A phenylalanine sits on a strand of the DUF6894 domain-containing protein from Sphingomonadales, beside a helix lined with alanines and glutamates. This surface is the target for a 124-residue nanobody.

Target: MARFYFHIFNDETTIDEEGQELPDLAAAREAAVEAARELVCESVKKGHLNLDHRIEITGEGNARLMTVTFREAFTLTG

Starting nanobody: QVQLQESGGGLVQAGGSLKLSCTASGLTLRITYLGWFRQIARKKREFVASIYIRGGYTNYLDSVKGRFIISRDDAKNTLYLQMNSLKPEDTAVYYCAAIGFRLIGNTLHFDDYWGQGTQVTVSS

In silico complex, binder last:
């Protein structure tokens, strides 16, 4: 178990000050990918999408662990 | 509401096998983690095995790797732990656990769900 923080950078910046105890970084990534997909859906409903928007996962002491971009949360073709 | 209930524990001889079940109700599409933990008397709960909903990846405590197999049956909303080649040091209360999340506005919120536990006792 370790504490992970999920910062969301879309049309606004939302810093996670509370964090969450999770088993490992893989669990944190699964949550971030699913959240990014929801945020993508909301943007598409409003008629826009910025694929460079992202969720940043940090650990204790603001250690940068991973970035999940909206682009990588799904498969884009066409 | 997510509710978890374990079954399948009991007394078994060393070298034997047991299969634990965890029946879940109220599971949402927003579960990021399903797993088994165990608590040996007077110790903290320790991770045993996990399976991730999206990728189906499994992970195991090193001391159980190759002996325990985690699986799930989505049709029955059931998580399993097949325990083979059991040793006395595997004696513990085994807990099913889930971690769900909710996106509220622009903030992630997480919830932990635990079963009541099932006793596994391995005699030498």
């Amino acid at each position: 178990m370790a504490r992970f923080y999920f910062h969301i950078f879309n049309d606004e910046t939302t810093i996670d000050e509370e964090g969450q105890e999770l088993p490992d970084l893989a669990a944190a990534r699964e949550a971030a990918v699913e959240a990014a997909r929801e945020l993508v859906c909301e943007s598409v409903k409003k008629g826009h999408l910025n694929l460079d928007h992202r969720i940043e996962i940090t650990g204790e002491g603001n250690a940068r662990l991973m970035t999940v971009t909206f682009r990588e949360a799904f498969t884009l073709t066409g | 509401q997510v509710q978890l209930q374990e079954s399948g524990g009991g007394l078994v001889q060393a070298g034997g096998s047991l299969k634990l079940s965890c029946t879940a109700s109220g599971l949402t599409l927003r579960i990021t983690y399903l797993g088994w933990f165990r608590q040996i008397a007077r110790k903290k709960r320790e991770f045993v095995a996990s399976i991730y909903i999206r990728g189906g990846y499994t992970n195991y405590l090193d001391s159980v790797k190759g002996r325990f197999i985690i699986s799930r049956d989505d049709a029955k909303n059931t998580l399993y732990l097949q325990m083979n080649s059991l040793k006395p040091e595997d004696t513990a209360v085994y807990y099913c656990a889930a971690i769900g999340f909710r996106l509220i506005g622009n903030t992630l919120h997480f919830d932990d769900y635990w079963g009541q536990g099932t006793q596994v006792t391995v005699s030498s």

Every structure and binding effect here comes from computation, with nothing measured at the bench. Numbering is sequential along each chain, with no antibody scheme applied. Substitutions are always in the binder, and the residues they touch are the target's. Each mutant is compared with the baseline, the best design so far.

The first mutant changes arginine 54 to lysine, glycine 55 to serine and phenylalanine 101 to lysine. In CDR2, Arg54 forms a salt bridge with Glu34 and Gly55 grazes Glu30, while CDR3's Phe101 rests on Ala31 and Glu34. The calculation disfavors the trio. Lys101 gains a salt bridge to Glu38, but Lys54 hardly reaches Glu34, perhaps a poor trade.

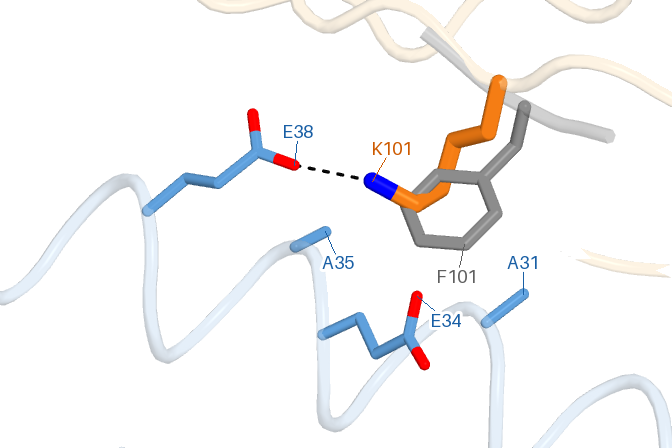
Phenylalanine 101 to lysine near Ala31, Glu34 and Glu38, with the old side chain gray, the new one orange and target residues blue. Throughout, dashed lines are the polar contacts of just the one model drawn; the text counts only contacts that most of the models share.

Next come tyrosine 52 to leucine, leucine 108 to aspartate and phenylalanine 110 to tyrosine. Tyr52 hydrogen-bonds to Asp24 and lies against the helix, while Leu108 and Phe110 both touch the target's Phe6. This mutant comes out far behind in the prediction, with no reliable placement on the target. Putting a charge against nonpolar Phe6 is one plausible cause.

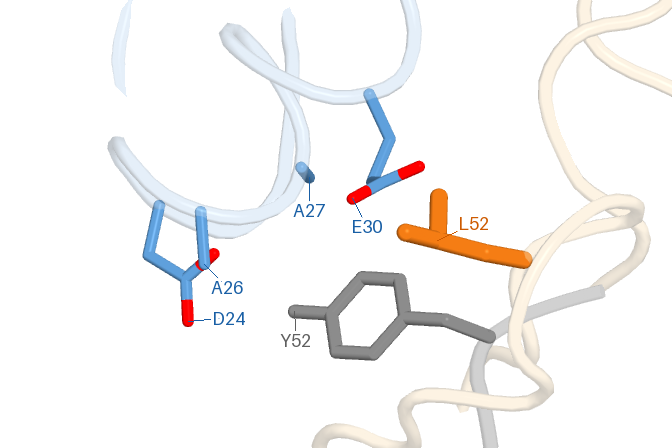
Tyrosine 52 to leucine beside Asp24, Ala26, Ala27 and Glu30.

Another mutant combines arginine 30 to phenylalanine, threonine 32 to glutamine and phenylalanine 110 to tyrosine. In CDR1, Arg30 pairs with Glu38, and Thr32 hydrogen-bonds to the backbone of Ala27 and Ala31. It is a much poorer predicted binder. The model again settles on no convincing complex, so the blame cannot be divided.

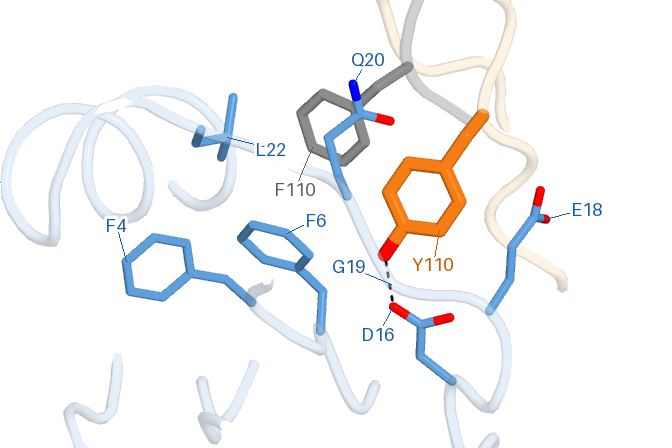
Phenylalanine 110 to tyrosine near Phe6, Gln20 and Leu22.

Phenylalanine 110 to tyrosine is then paired with phenylalanine 101 to leucine. Both original rings touch Ala31, and Phe110 also covers Phe6, Gln20 and Leu22. The pair underperforms in silico. The binder shifts, and Tyr110 hydrogen-bonds to Asp16 while leaving Leu22 and Ala31. Its hydroxyl may be pulling the ring from a nonpolar seat, though Leu101 also loses Glu34.

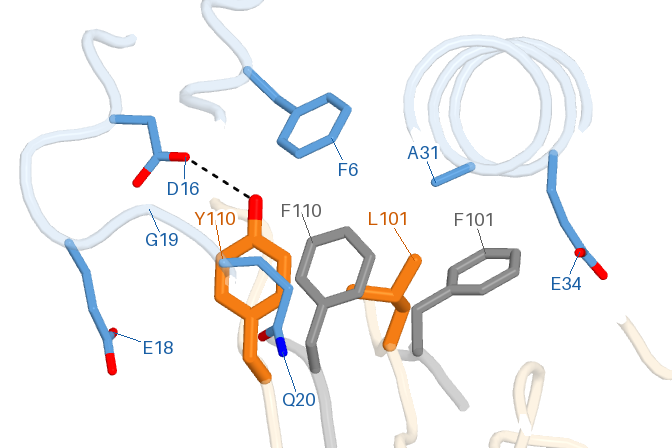
Phenylalanine 110 to tyrosine and phenylalanine 101 to leucine near Phe6, Asp16, Ala31 and Glu34.

Now threonine 32 goes to leucine, isoleucine 99 to methionine and leucine 103 to valine. Thr32 sits on Ala31, Ile99 on Leu22, and Leu103 on Glu38 and Leu39. The calculation favors this set, which becomes the baseline. Leu32 gives up hydrogen bonds to spread over Ala27, Glu30 and Ala31, Met99 keeps Leu22, and Val103 adds Ala35. Better coverage of the small alanines probably helps, though no single substitution can be credited.

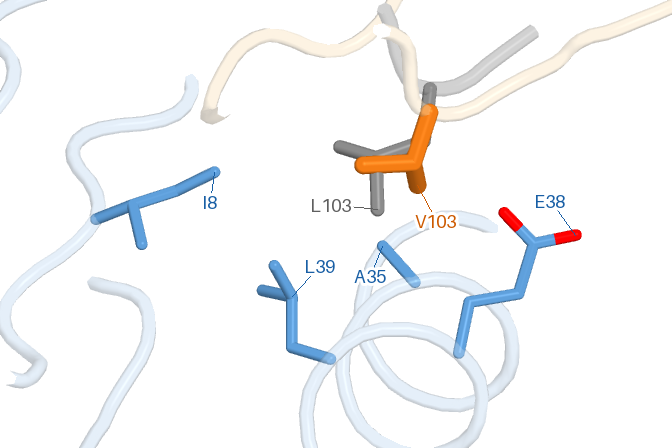
Leucine 103 to valine beside Ala35, Glu38 and Leu39.

Leucine 108 to isoleucine alters a CDR3 side chain now touching Phe6, Ile8, Ala31 and Ala35. Predicted binding is essentially unchanged, and the baseline stays. Isoleucine keeps only Phe6 and Ala35, which suggests these are the contacts that matter.

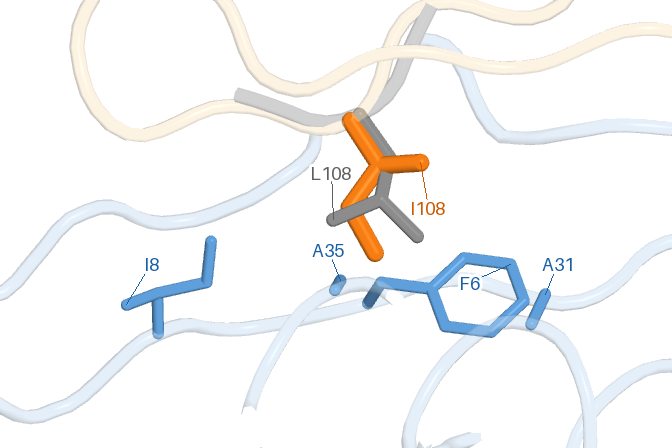
Leucine 108 to isoleucine among Phe6, Ile8, Ala31 and Ala35.

Arginine 102 to glutamate arrives with valine 103 to tyrosine. Arg102 only brushes Glu38, while Val103 nestles against Ala35, Glu38 and Leu39. The combination is predicted to diminish binding. Tyr103 moves out to Leu39 and Glu42, perhaps too bulky for valine's spot, and Glu102 brings negative charge toward an acidic surface without any lasting contact.

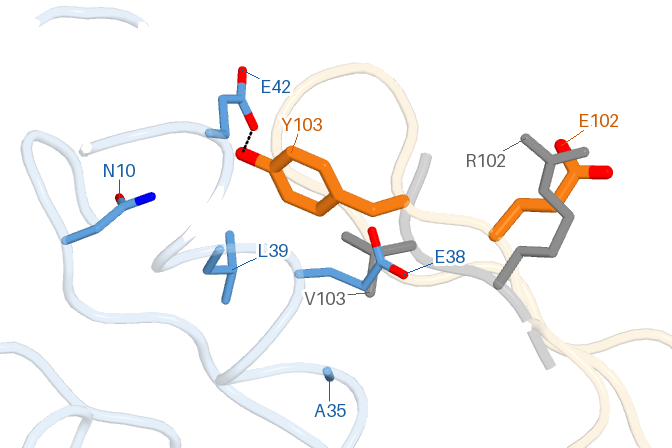
Valine 103 to tyrosine and arginine 102 to glutamate near Ala35, Glu38, Leu39 and Glu42.

Tyrosine 52 to arginine replaces a ring that touches Ala27 and hydrogen-bonds to Asp24. The mutant outperforms the baseline in silico and replaces it. Arg52 lies along Ala26 and Ala27, hydrogen-bonds to the Ala26 backbone and forms a salt bridge with Glu30, while the binder's Asn59 engages Pro23. A long stem with a positive tip seems well matched to alanines flanked by an acid.

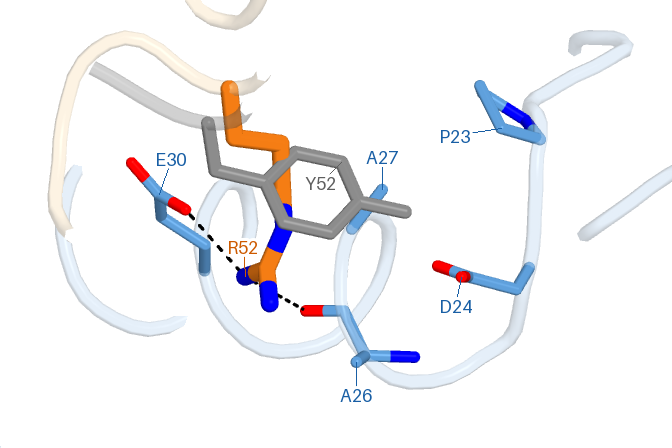
Tyrosine 52 to arginine beside Asp24, Ala26, Ala27 and Glu30.

Glycine 55 to asparagine is tried together with leucine 108 to isoleucine. Gly55 has no stable contact, and Leu108 touches Phe6, Ala31 and Ala35. The calculation strongly disfavors the pair. Asn55 finds no partner and Ile108 swaps Ala31 for Ile8, which hardly explains the drop. Since isoleucine was tolerated earlier, CDR2 may need glycine's backbone flexibility.

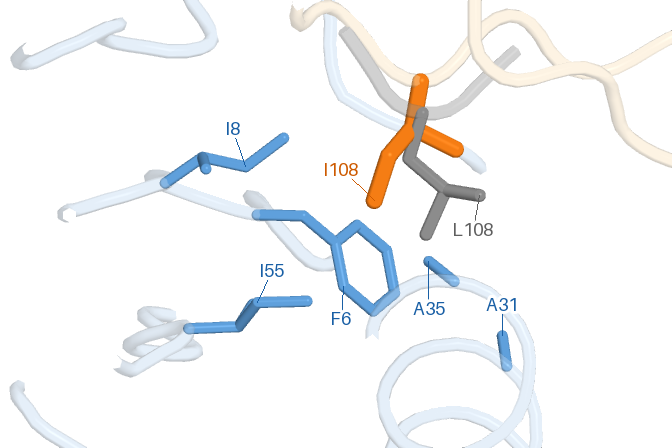
Leucine 108 to isoleucine near Phe6, Ile8, Ala31 and Ala35.

The next mutant takes threonine 28 to serine and methionine 99 to isoleucine. Thr28 stays clear of the target, and Met99 now leans on Gln20. It comes out behind in the prediction. Ser28 is equally detached, and Ile99 only skims Gln20 and Leu22, so methionine's reach may be useful.

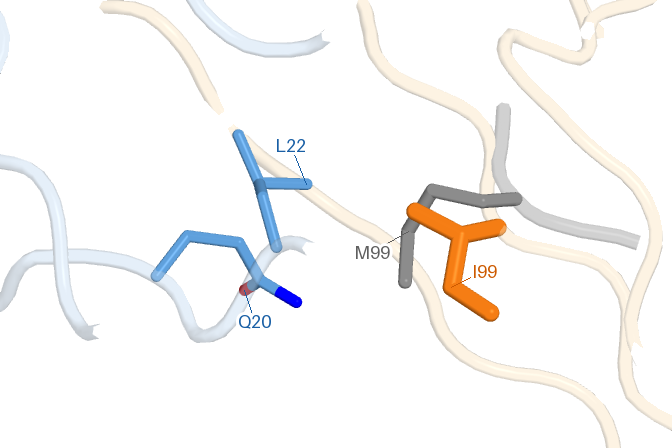
Methionine 99 to isoleucine beside Gln20 and Leu22.

Arginine 54 to phenylalanine accompanies valine 103 to tyrosine. Arg54 touches Glu30 and pairs with Glu34, despite the like charge of nearby Arg37, and Val103 still meets Ala35, Glu38 and Leu39. The result is a far poorer predicted binder. The pose moves, Phe54 loses hold of the target and Tyr103 makes only glancing contacts. The lost salt bridge and the added bulk could both contribute.

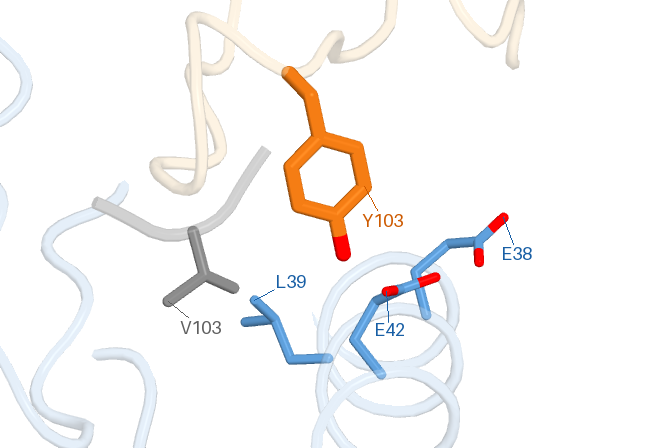
Valine 103 to tyrosine near Glu38, Leu39 and Glu42, with the old binder laid onto the new pose.

In CDR3, threonine 107 to arginine joins leucine 108 to isoleucine. Thr107 lightly touches Ile8 and Thr14, and Leu108 sits on Phe6, Ala31 and Ala35. Together they are predicted to boost binding, and both enter the baseline. Arg107 rests on Thr14 and hydrogen-bonds to the Ile15 backbone, while Ile108 holds Phe6 and Ala35. Arginine's grip on this target loop is the likelier cause, although it is never tested alone.

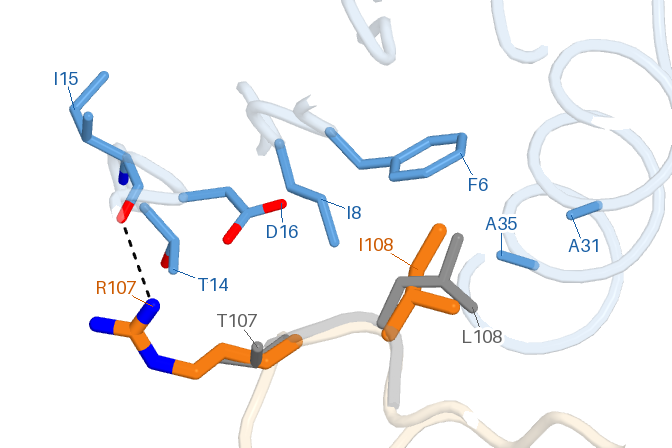
Threonine 107 to arginine and leucine 108 to isoleucine near Phe6, Thr14, Ile15 and Ala35.

Phenylalanine 110 to isoleucine replaces the ring that spans Phe6, Gln20, Leu22 and Ala31. This mutant underperforms badly in silico. Ile110 retains Gln20 and Leu22 but loses Phe6 and Ala31, apparently too small to bridge strands and helix.

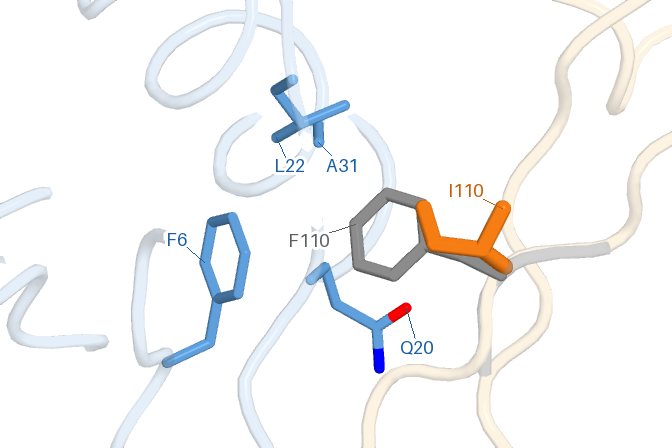
Phenylalanine 110 to isoleucine among Phe6, Gln20, Leu22 and Ala31.

Asparagine 106 to methionine changes a residue that hydrogen-bonds to Asn10, Glu12 and Thr14. The calculation disfavors it. Met106 lies against Ile8 and Asn10 and keeps only a bond from its backbone to Thr14. Nonpolar contact seems a poor substitute for the amide's hydrogen bonds in this polar loop.

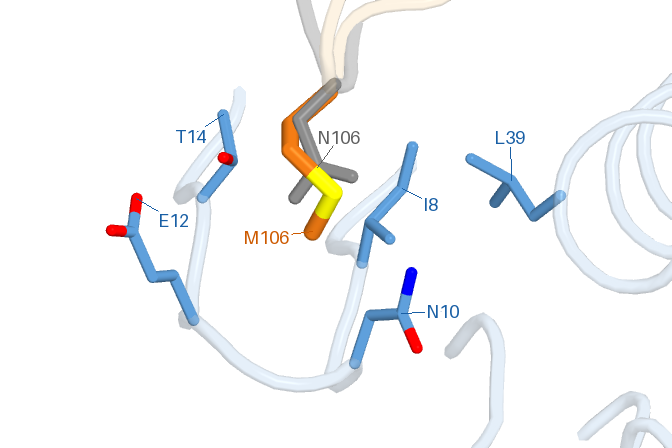
Asparagine 106 to methionine near Ile8, Asn10, Glu12 and Thr14.

With phenylalanine 110 to glutamine, a polar side chain takes over from the ring on Phe6, Gln20, Leu22 and Ala31. It comes out well behind in the prediction. Gln110 stays on Gln20 and hydrogen-bonds to the Glu21 backbone but abandons all three nonpolar partners, probably the greater loss.

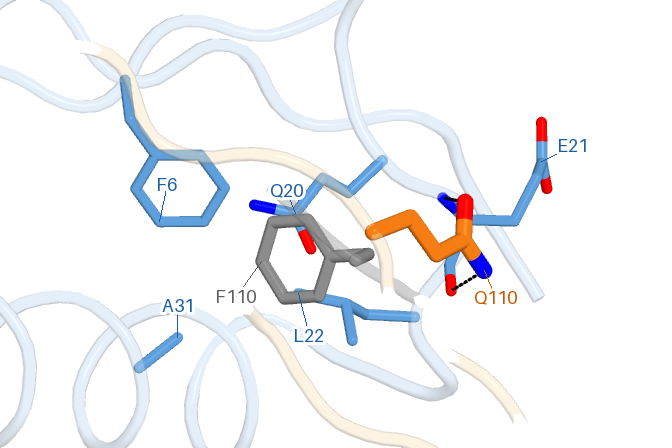
Phenylalanine 110 to glutamine near Phe6, Gln20, Glu21 and Leu22.

Leucine 32 to phenylalanine enlarges the side chain lying over Ala27, Glu30 and Ala31. The change is predicted to diminish binding sharply. Phe32 keeps only Ala31, and the binder's Arg52 loses its Glu30 salt bridge and its packing on Ala26 and Ala27. The ring may be crowding the two loops off this part of the helix.

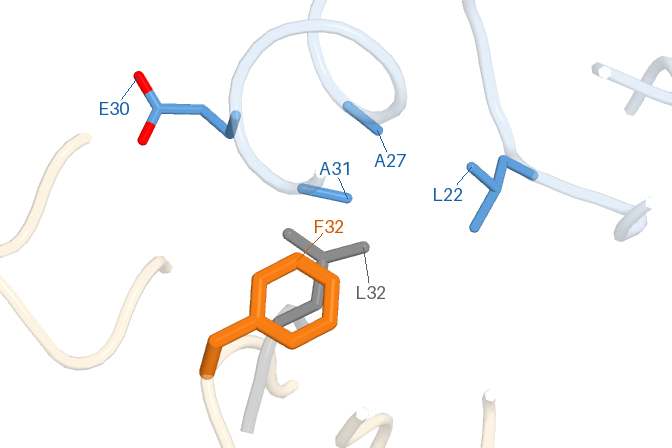
Leucine 32 to phenylalanine beside Ala27, Glu30 and Ala31.

Arginine 30 to histidine alters the CDR1 residue that forms a salt bridge with Glu38. The prediction is about level, so arginine stays. His30 hydrogen-bonds to the same glutamate, suggesting that a polar partner is enough.

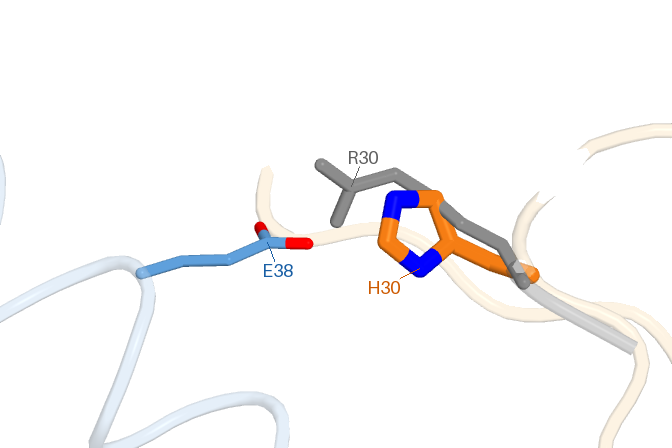
Arginine 30 to histidine beside Glu38.

The best design carries Leu32, Arg52, Met99, Val103, Arg107 and Ile108. It is a far better predicted binder than the starting nanobody, with a confidently modelled interface.

Final nanobody: QVQLQESGGGLVQAGGSLKLSCTASGLTLRILYLGWFRQIARKKREFVASIRIRGGYTNYLDSVKGRFIISRDDAKNTLYLQMNSLKPEDTAVYYCAAMGFRVIGNRIHFDDYWGQGTQVTVSS

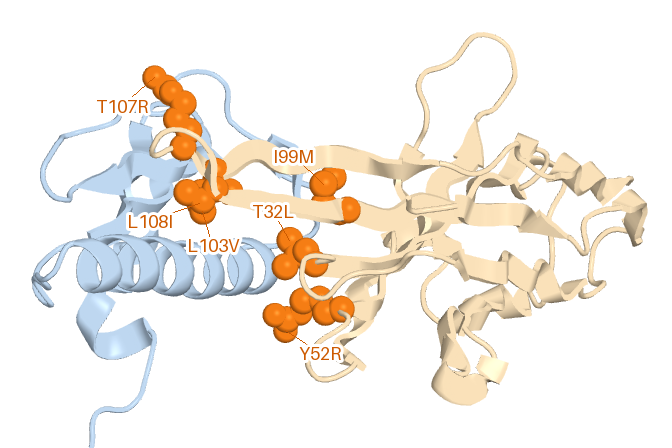
The final complex, with the target pale blue, the binder pale orange and side chains that differ from the start as orange spheres.

The predictions favor a nonpolar center with polar partners around it. The binder's Phe110 should span the target's Phe6, Leu22 and Ala31, with leucine or isoleucine at 108 against Phe6 and Ala35. The helix alanines appear to suit modest aliphatic side chains, leucine at 32 and valine at 103. The glutamates are served by arginine at 52 for Glu30, arginine at 54 for Glu34, and arginine or histidine at 30 for Glu38. The target loop from Asn10 to Ile15 favors hydrogen bonding, supplied by the binder's Asn106 and Arg107.

The calculations argue against shrinking Phe110 or making it polar, putting an aromatic ring at 32, and replacing Asn106 with methionine. Tyrosine at 103, aspartate at 108 and the loss of Arg54 or Gly55 also look risky, though each was tried only alongside other substitutions.